The target is a DUF4352 domain-containing protein from Flavobacteriaceae.

Target sequence: MVPIKEAINSGAWLHCEHKYGYNTYQFRIKVDSFKILNLKEVDDPEEIDGLDENSKLYMLGIEVINITKEPVALHSSIDFLLLVDQDGFKFPIFKERHLYRVSEFGKKHKLQRFDFKELLPKIKAVGSILFQLPDDDEAEYFISIQNDGTVQEV

Starting nanobody, numbered sequentially along the chain: QVQLVESGGGSVQAGGSLRLSCAASGYTGSITPMAWFRQAPGKGDERVAVIYTKSGRTNYADSVKGRFTISQDNAKNTVYLQMNSLKPEDTALYYCASGYYDSDGYYQYNWGQGTQVTVSS

In silico complex, binder last:
Amino acid sequence: MVPIKEAINSGAWLHCEHKYGYNTYQFRIKVDSFKILNLKEVDDPEEIDGLDENSKLYMLGIEVINITKEPVALHSSIDFLLLVDQDGFKFPIFKERHLYRVSEFGKKHKLQRFDFKELLPKIKAVGSILFQLPDDDEAEYFISIQNDGTVQEV
Amino acid sequence: QVQLVESGGGSVQAGGSLRLSCAASGYTGSITPMAWFRQAPGKGDERVAVIYTKSGRTNYADSVKGRFTISQDNAKNTVYLQMNSLKPEDTALYYCASGYYDSDGYYQYNWGQGTQVTVSS
């Protein structure tokens, strides 16, 4: 596995496979940035639910290319994309609707969930996703795929 | 702006030892990890050692395990790479890198200029 911080530095593309039901989804991910959010940067921070005082919000800037050749059912979402730490703990996408759908912060940073029904085949999508992670700046994070999906450096 | 200054490179015969130093300055927030990379002729960059300066956790490339040791002096904001049992294939430009979050919160690497290590047969 390649740490996301090293992937940013190298500019490497990751080949990802996700299996859900009878469908296999193929896509490439490039990690562009990893940012600790200061809540002063967000509009209406008091409307953000579910933040723990011992955590921080991180923004992962990514590029995604859907390379699935076969038409597939549209019930998969990027929720299959996880961060996993060096100890094997898995962290899902932080899904805060105000930030993703309404806020000027979300519009500026192209916050999106990268649902496959919105990812046209062979077309690159660029945007950002949020994670609530422990306040530990020495943690190493890796891209992981739910349901024993695979990630390989290309 | 983070500045990294390497020292300690040079020429040595196979089986010899060298100690590299990397002094860090000019940073805001925490400076972790600190790492040594090398670039050998005709090869890409390799991270040979990393230290997480708060916890003291370290990791090494397989090619140098048991021969190289990374350590730190927190009082001087300096990391060291002790290189023992040197081999000709260790010949490379060795350079220091630091991880940090910049004033806008983005994770960055800052790179030193490098110090040449040459190991002769």

None of these binders has been made or assayed, so all structures and binding effects are predictions.

## Candidate 1: Tyr101Leu/Tyr106Ile

Tyr101Leu/Tyr106Ile greatly reduces predicted binding relative to the starting nanobody, which remains the baseline. In that design, CDR3 residue Tyr101 rests against the target's Ile36 and Tyr58, while the binder's Tyr106 lies on target Ser33 and Lys35. Leucine and isoleucine are hydrophobic but lack a broad, flat ring, so they may cover these strands poorly. The candidate has no reliable bound pose, which leaves this explanation an inference.

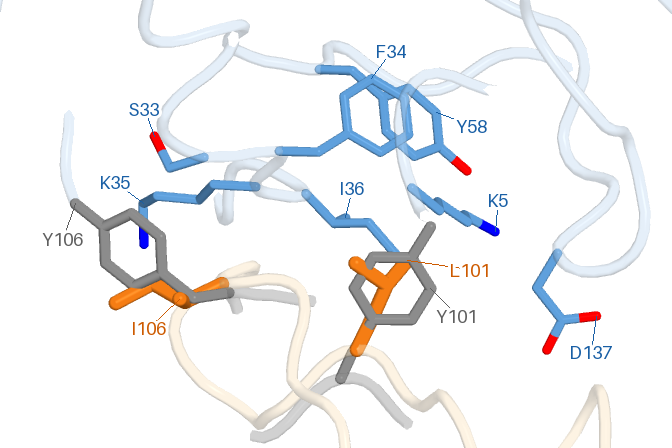
Tyr101Leu/Tyr106Ile near target Ser33, Lys35, Ile36 and Tyr58, with old side chains gray, new ones orange and target residues blue. Only one of the repeated predictions is pictured each time, with dashes for its possible hydrogen bonds; the description keeps to bonds found in a majority of the models.

## Candidate 2: Thr32Asn/Arg57Ser

Thr32Asn/Arg57Ser is predicted to destabilize the complex severely. In the baseline, Thr32 of CDR1 touches and hydrogen-bonds to target Glu138, and Arg57 of CDR2 only grazes target Gln86. Asparagine can also donate a hydrogen bond, but its reach differs, and serine removes a positive charge near an acidic target loop. Either edit could explain why no convincing complex emerges.

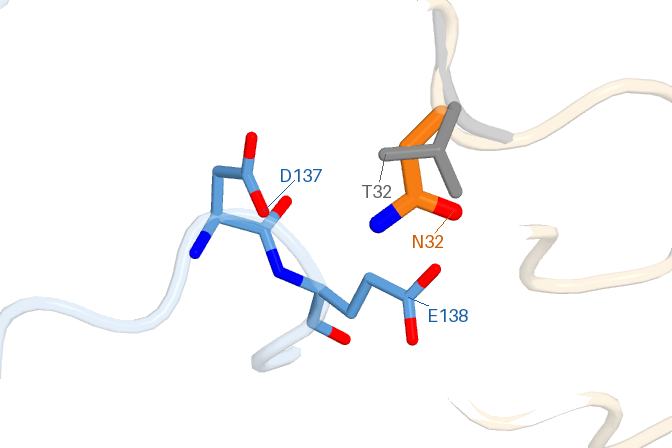
Thr32Asn beside target Asp137 and Glu138.

## Candidate 3: Ser55Val/Arg57Gly/Tyr107Thr

With Ser55Val/Arg57Gly/Tyr107Thr, predicted binding is sharply reduced and the pose becomes uncertain. Ser55 in CDR2 normally hydrogen-bonds to target Glu138 through both backbone and side chain, and valine has no hydroxyl to offer. Glycine strips the binder of Arg57's charge. In CDR3, threonine is probably too short to replace the Tyr107 ring against target Lys5 and Phe34.

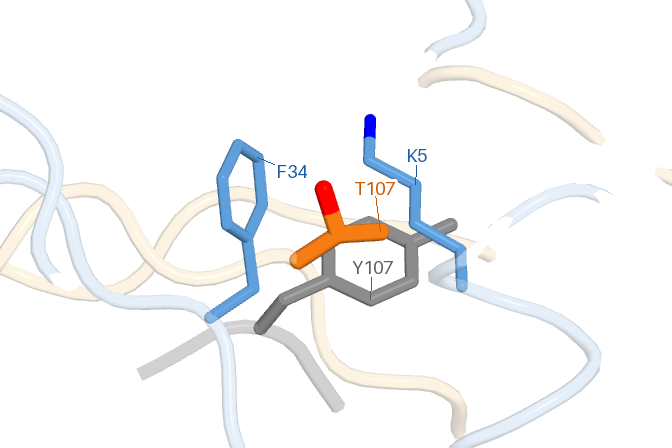
Tyr107Thr with target Lys5 and Phe34.

## Candidate 4: Thr32Val/Gly105Tyr

Thr32Val/Gly105Tyr strongly reduces predicted binding, leaving no dependable pose. Valine keeps the shape of the binder's Thr32 but loses the hydroxyl that bonds to target Glu138. Gly105 in CDR3 makes a backbone-to-backbone hydrogen bond with target Ile36. Such a close approach may depend on glycine's small size and conformational freedom, both of which tyrosine gives up.

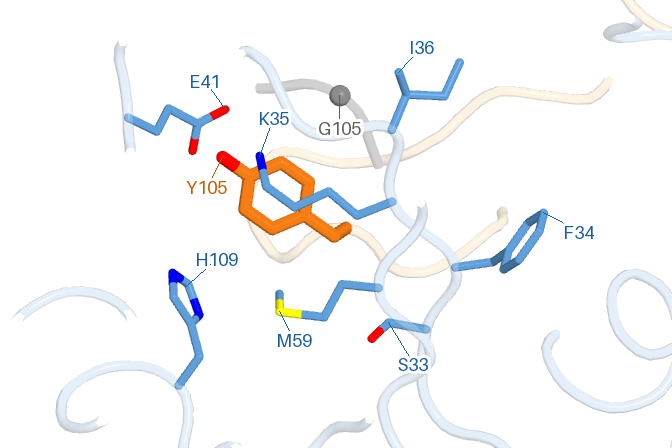
Gly105Tyr among target Lys35, Ile36, Glu41 and Met59.

## Candidate 5: Ser30Lys/Tyr107Trp

Ser30Lys/Tyr107Trp greatly improves predicted binding and becomes the baseline. Like the tyrosine before it, the binder's Trp107 sits against target Lys5 and Phe34 and pairs with the Phe34 backbone. Its larger indole ring plausibly covers more of this surface, including the hydrocarbon part of the lysine.

In CDR1, Ser30 only brushes target Asp137, and its replacement Lys30 finds no lasting partner. Framework Arg47 also gains a contact with target Glu6. The contacts make tryptophan the likelier contributor, although the two edits are not tested separately.

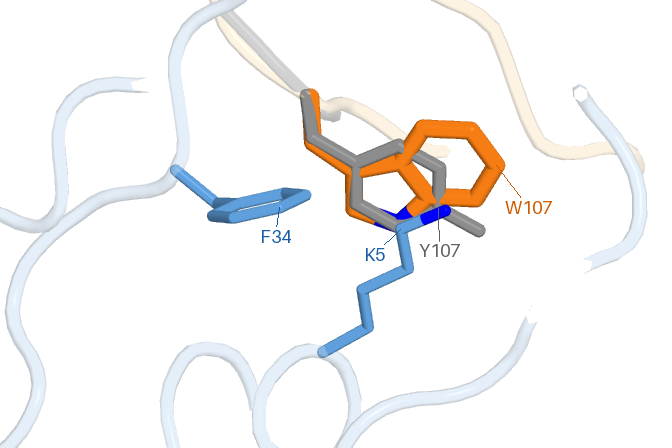
Tyr107Trp with target Lys5 and Phe34.

## Candidate 6: Lys54Trp/Tyr101Phe/Gly105Gln

Against the new baseline, Lys54Trp/Tyr101Phe/Gly105Gln is predicted to destabilize the complex markedly. Tryptophan cannot keep the salt bridge between CDR2's Lys54 and target Asp137. The binder's Tyr101 now hydrogen-bonds to target Lys5, and phenylalanine lacks its hydroxyl. Glutamine adds bulk where Gly105 meets the backbone of target Ile36. Without a trustworthy pose, these possible costs cannot be ranked.

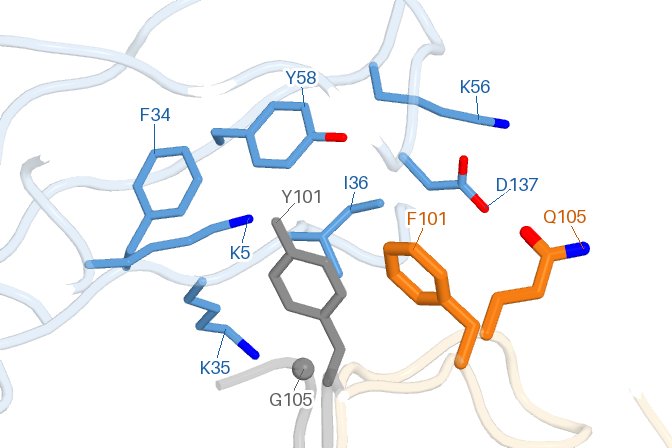
Tyr101Phe/Gly105Gln near target Lys5, Phe34 and Ile36.

## Candidate 7: Lys30Ser/Pro33Ala/Thr53Ser

Lys30Ser/Pro33Ala/Thr53Ser is predicted to stabilize the complex, and these edits carry forward with Trp107 as the baseline. Binder position 30 returns to serine, so this design does not need the lysine. Neither it nor CDR1 position 33 holds a steady target contact before or after. In CDR2, Thr53's backbone hydrogen bond to target Glu138 fades to a faint touch with serine.

Elsewhere, the binder's Thr32 loses its hold on target Glu138, while framework Phe37 comes against target Asn9. Framework Arg47 trades its salt bridge with target Glu6 for a backbone hydrogen bond and reaches target Pro3. The smaller side chains may let the nanobody settle differently, but the contacts do not clearly explain the gain.

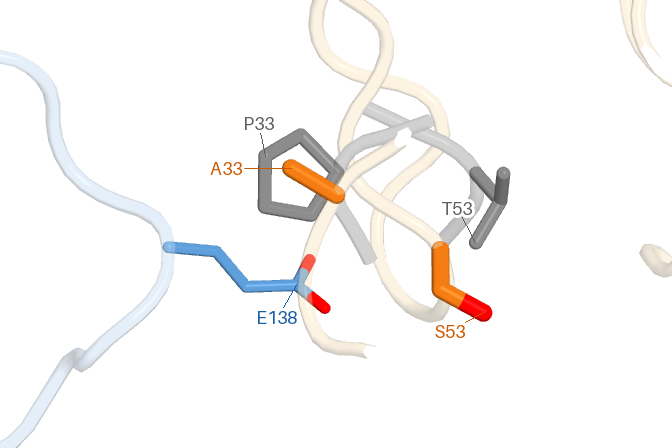
Thr53Ser/Pro33Ala shown with target Glu138.

## Candidate 8: Tyr52Met/Arg57Ala/Tyr101Ser

Tyr52Met/Arg57Ala/Tyr101Ser leaves predicted binding much reduced, with no well-defined pose. In the baseline, CDR2's Tyr52 hydrogen-bonds to target Lys5 and Glu140 and leans on Glu138. The binder's Arg57 now forms a salt bridge with target Asp136, touches Gln86 and bonds to the Glu138 backbone. Methionine and alanine lack the polar groups for this network, and serine probably cannot span target Lys5, Ile36 and Asp137 as Tyr101 does.

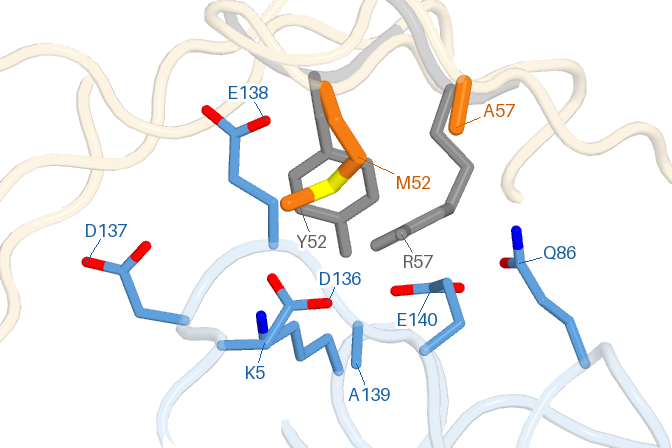
Tyr52Met/Arg57Ala near target Lys5, Gln86, Asp136, Glu138 and Glu140.

## Candidate 9: Gly105Ser/Tyr106Arg/Trp107Leu

For Gly105Ser/Tyr106Arg/Trp107Leu, the prediction is a heavily destabilized complex of uncertain geometry. All three edits fall in the CDR3 stretch that runs along the target strand from Ser33 to Ile36. Serine may constrain the backbone pairing, arginine brings a like charge toward target Lys35, and leucine offers target Lys5 less surface than tryptophan does.

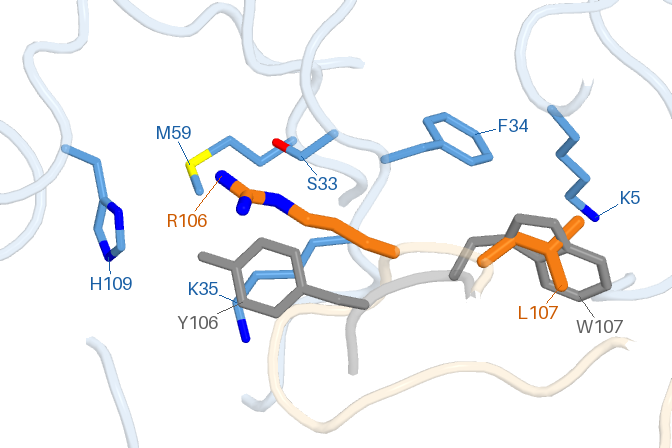
Tyr106Arg/Trp107Leu beside target Lys5, Ser33, Phe34 and Lys35.

## Candidate 10: Ser53Asn/Tyr106Asp

Ser53Asn/Tyr106Asp reduces predicted binding by a wide margin. The binder's Asn53 restores a backbone hydrogen bond to target Glu138. Its Asp106 still touches target Lys35, but forms no salt bridge and loses the tyrosine's contact with target Ser33.

Binder residues Phe37, Arg47 and Tyr109 make new contacts with target Glu6, while Phe37 leaves target Asn9 and Arg47 leaves target Pro3. The missing ring or this rearrangement may be responsible. An opposite charge beside a lysine does not guarantee a useful pairing.

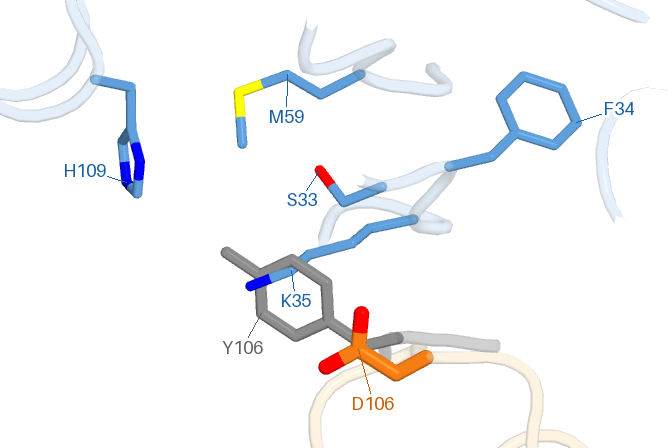
Tyr106Asp beside target Ser33, Phe34 and Lys35.

## Candidate 11: Ser55Gly/Trp107Tyr/Tyr109Asp

Ser55Gly/Trp107Tyr/Tyr109Asp is predicted to destabilize the complex greatly, and the nanobody finds no clear placement. Glycine removes the Ser55 hydroxyl that bonds to target Glu138. Binder position 107 returns to the smaller ring, and aspartate replaces a CDR3 tyrosine that only skims target Lys5 and Asn9. The result fits a preference for Trp107 without isolating it.

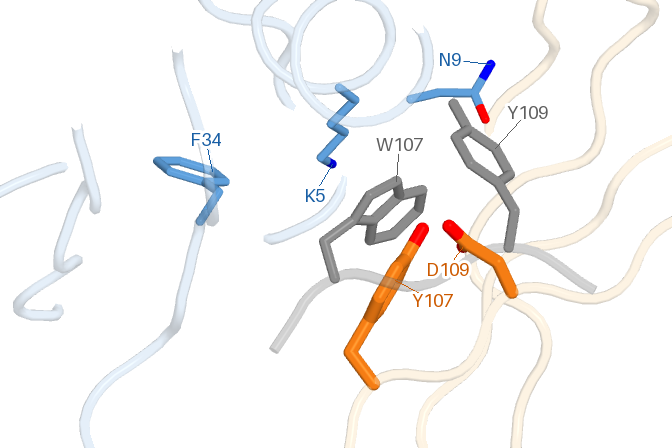
Trp107Tyr/Tyr109Asp near target Lys5, Asn9 and Phe34.

## Candidate 12: Tyr52Phe/Ser55Asn/Tyr109Ile

With Tyr52Phe/Ser55Asn/Tyr109Ile, predicted binding is steeply reduced and no credible pose remains. Phenylalanine keeps the binder's Tyr52 ring but drops the hydroxyl that can bond to target Lys5 and Glu140. Asparagine may be too long to copy Ser55's bond with target Glu138, while isoleucine alters only a marginal contact. Even conservative edits can be costly when hydrogen bonds need exact geometry.

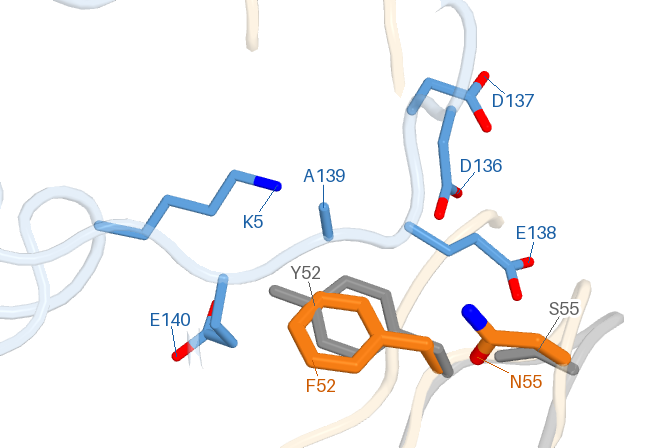
Tyr52Phe/Ser55Asn with target Lys5, Glu138 and Glu140.

## Candidate 13: Tyr101Asn/Asp104Asn/Tyr106Trp

Tyr101Asn/Asp104Asn/Tyr106Trp substantially reduces predicted binding and leaves the pose unresolved. The binder loses the Tyr101 ring that lies against target Ile36 and Asp137. Asp104 in CDR3 bonds to target Lys35 through its backbone, which asparagine could also do, though without the attracting charge. Tryptophan may fit less well than Tyr106 over target Ser33 and Lys35, but the other edits obscure its effect.

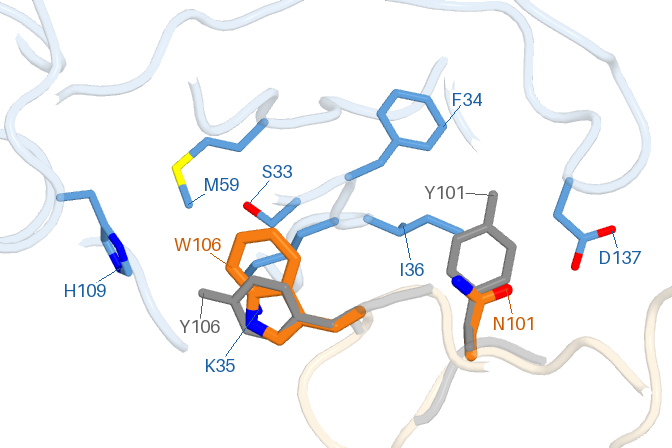
Tyr106Trp/Tyr101Asn near target Ser33, Lys35, Ile36 and Asp137.

## Candidate 14: Ser55Glu/Arg57Lys/Tyr109Phe

Ser55Glu/Arg57Lys/Tyr109Phe is predicted to destabilize the complex sharply, with no settled pose. Glutamate puts a negative charge where the binder's Ser55 bonds to target Glu138, so repulsion is likely. Lysine retains Arg57's charge but lacks the branched head that can engage both target Asp136 and the Glu138 backbone. Phenylalanine removes a hydroxyl at the fringe of the interface.

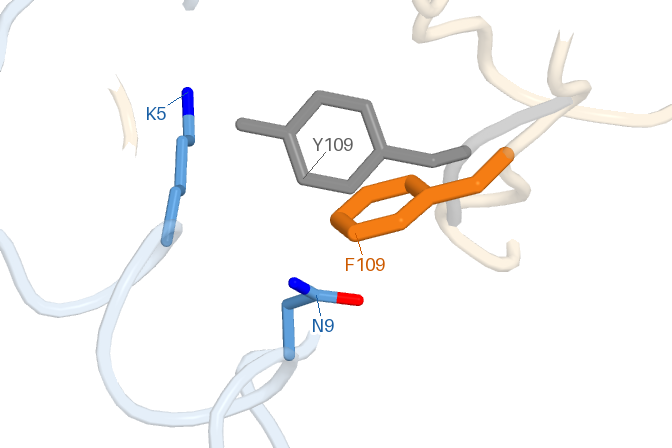
Tyr109Phe beside target Lys5 and Asn9.

## Candidate 15: Arg57Tyr/Thr58Tyr/Tyr109Phe

Arg57Tyr/Thr58Tyr/Tyr109Phe greatly reduces predicted binding, and the modelled nanobody adopts a different pose. Its Tyr57 touches target Ala73 and bonds to that backbone, in place of arginine's salt bridge with target Asp136. Binder position 58 loses its slight contact with target Gln86, and Phe109 lands on target Tyr100, Arg113 and Phe116. These new contacts apparently do not make up for the original interface.

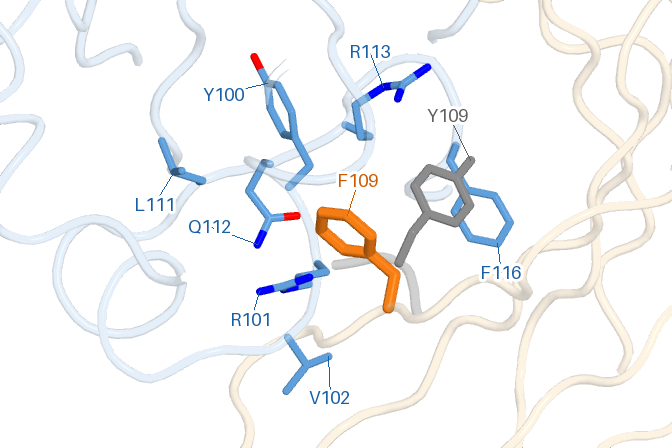
Tyr109Phe with target Tyr100, Arg113 and Phe116.

## Candidate 16: Thr32Ala/Gly56Asn/Asp104Lys

With Thr32Ala/Gly56Asn/Asp104Lys, the complex is predicted to be strongly destabilized and cannot be placed reliably. The binder's Thr32 and Gly56 only graze target Glu138 in the baseline, although glycine may help CDR2 turn. Asp104Lys reverses a charge beside target Lys35, making repulsion a plausible part of the loss.

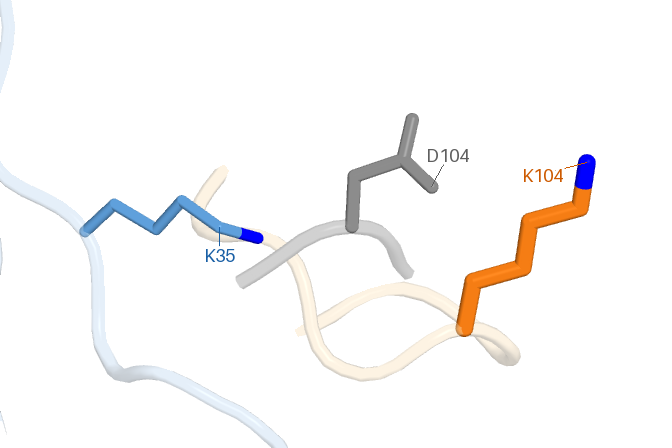
Asp104Lys beside target Lys35.

## Candidate 17: Tyr52Arg/Ser53Thr/Asp104Asn

Tyr52Arg/Ser53Thr/Asp104Asn brings a large reduction in predicted binding and an indeterminate pose. Arginine might seem suited to target Glu138 and Glu140, but the binder's Tyr52 also bonds to target Lys5, which a positive charge could repel. The aromatic packing disappears too. Threonine undoes one edit from candidate 7, and asparagine neutralizes the charge near target Lys35.

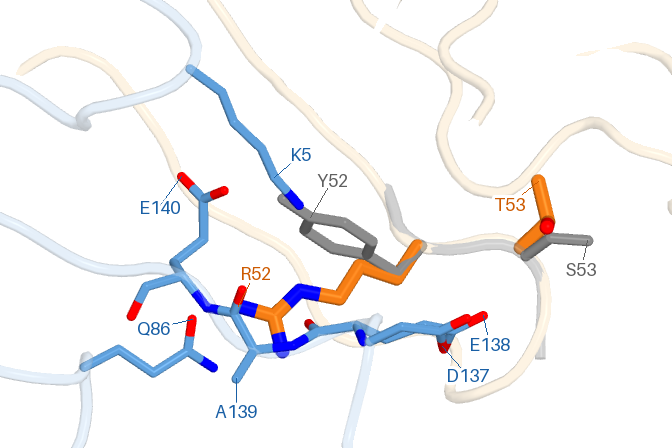
Tyr52Arg/Ser53Thr near target Lys5, Glu138 and Glu140.

## Candidate 18: Tyr101Phe/Asp104Asn/Gly105Arg

Tyr101Phe/Asp104Asn/Gly105Arg is predicted to destabilize the complex severely, again without a reliable pose. Phenylalanine cannot supply the Tyr101 hydroxyl to target Lys5. The other two edits make CDR3 more positive near target Lys35, and arginine may also disturb the backbone pairing with target Ile36.

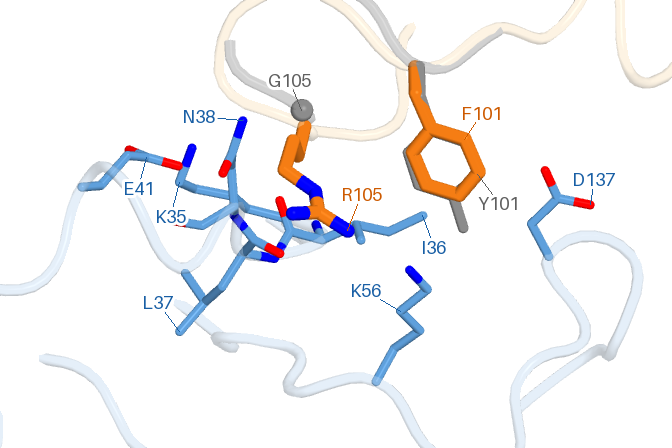
Tyr101Phe/Gly105Arg near target Lys35, Ile36, Glu41 and Asp137.

## The resulting design

Candidate 7 is the best overall, with greatly improved predicted binding over the starting nanobody and a confidently modelled interface. Its net edits are Pro33Ala/Thr53Ser/Tyr107Trp.

Final sequence: QVQLVESGGGSVQAGGSLRLSCAASGYTGSITAMAWFRQAPGKGDERVAVIYSKSGRTNYADSVKGRFTISQDNAKNTVYLQMNSLKPEDTALYYCASGYYDSDGYWQYNWGQGTQVTVSS

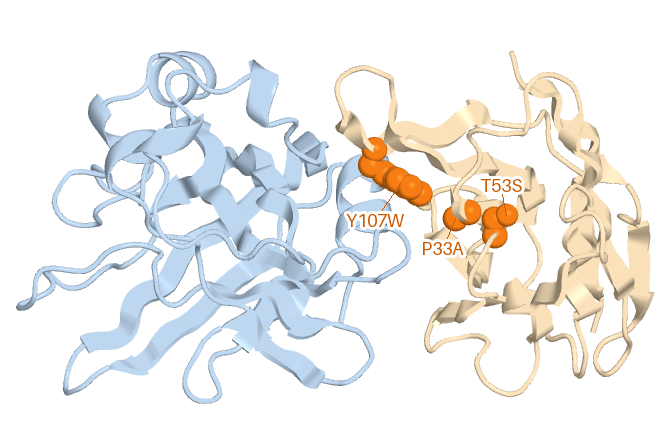
The whole final complex, with the target pale blue, the binder pale orange and the side chains changed by Pro33Ala/Thr53Ser/Tyr107Trp as orange spheres.

## What this target wants from a binder

Along the target strand from Ser33 to Ile36, the predictions favor a CDR3 that combines backbone hydrogen bonds with aromatic cover. The binder's Asp104, Gly105 and Trp107 supply those bonds, Tyr101 and Tyr106 lay rings over the strand, and Trp107 covers target Lys5.

At the acidic target loop from Asp136 to Glu140, they favor hydrogen-bond donors and positive charge in CDR2: hydroxyls on Tyr52 and Ser55, alongside Lys54 and Arg57. The binder's small Ala33 and Ser53 are favored in combination, and framework Phe37, Arg47 and Trp111 extend the interface to target Pro3, Glu6 and Asn9.

The predictions argue against shrinking the CDR3 rings, replacing Gly105, stripping the bonding hydroxyls, or placing like charges near target Lys35 and Glu138. Because every candidate combines edits, each of these single-position preferences remains an inference.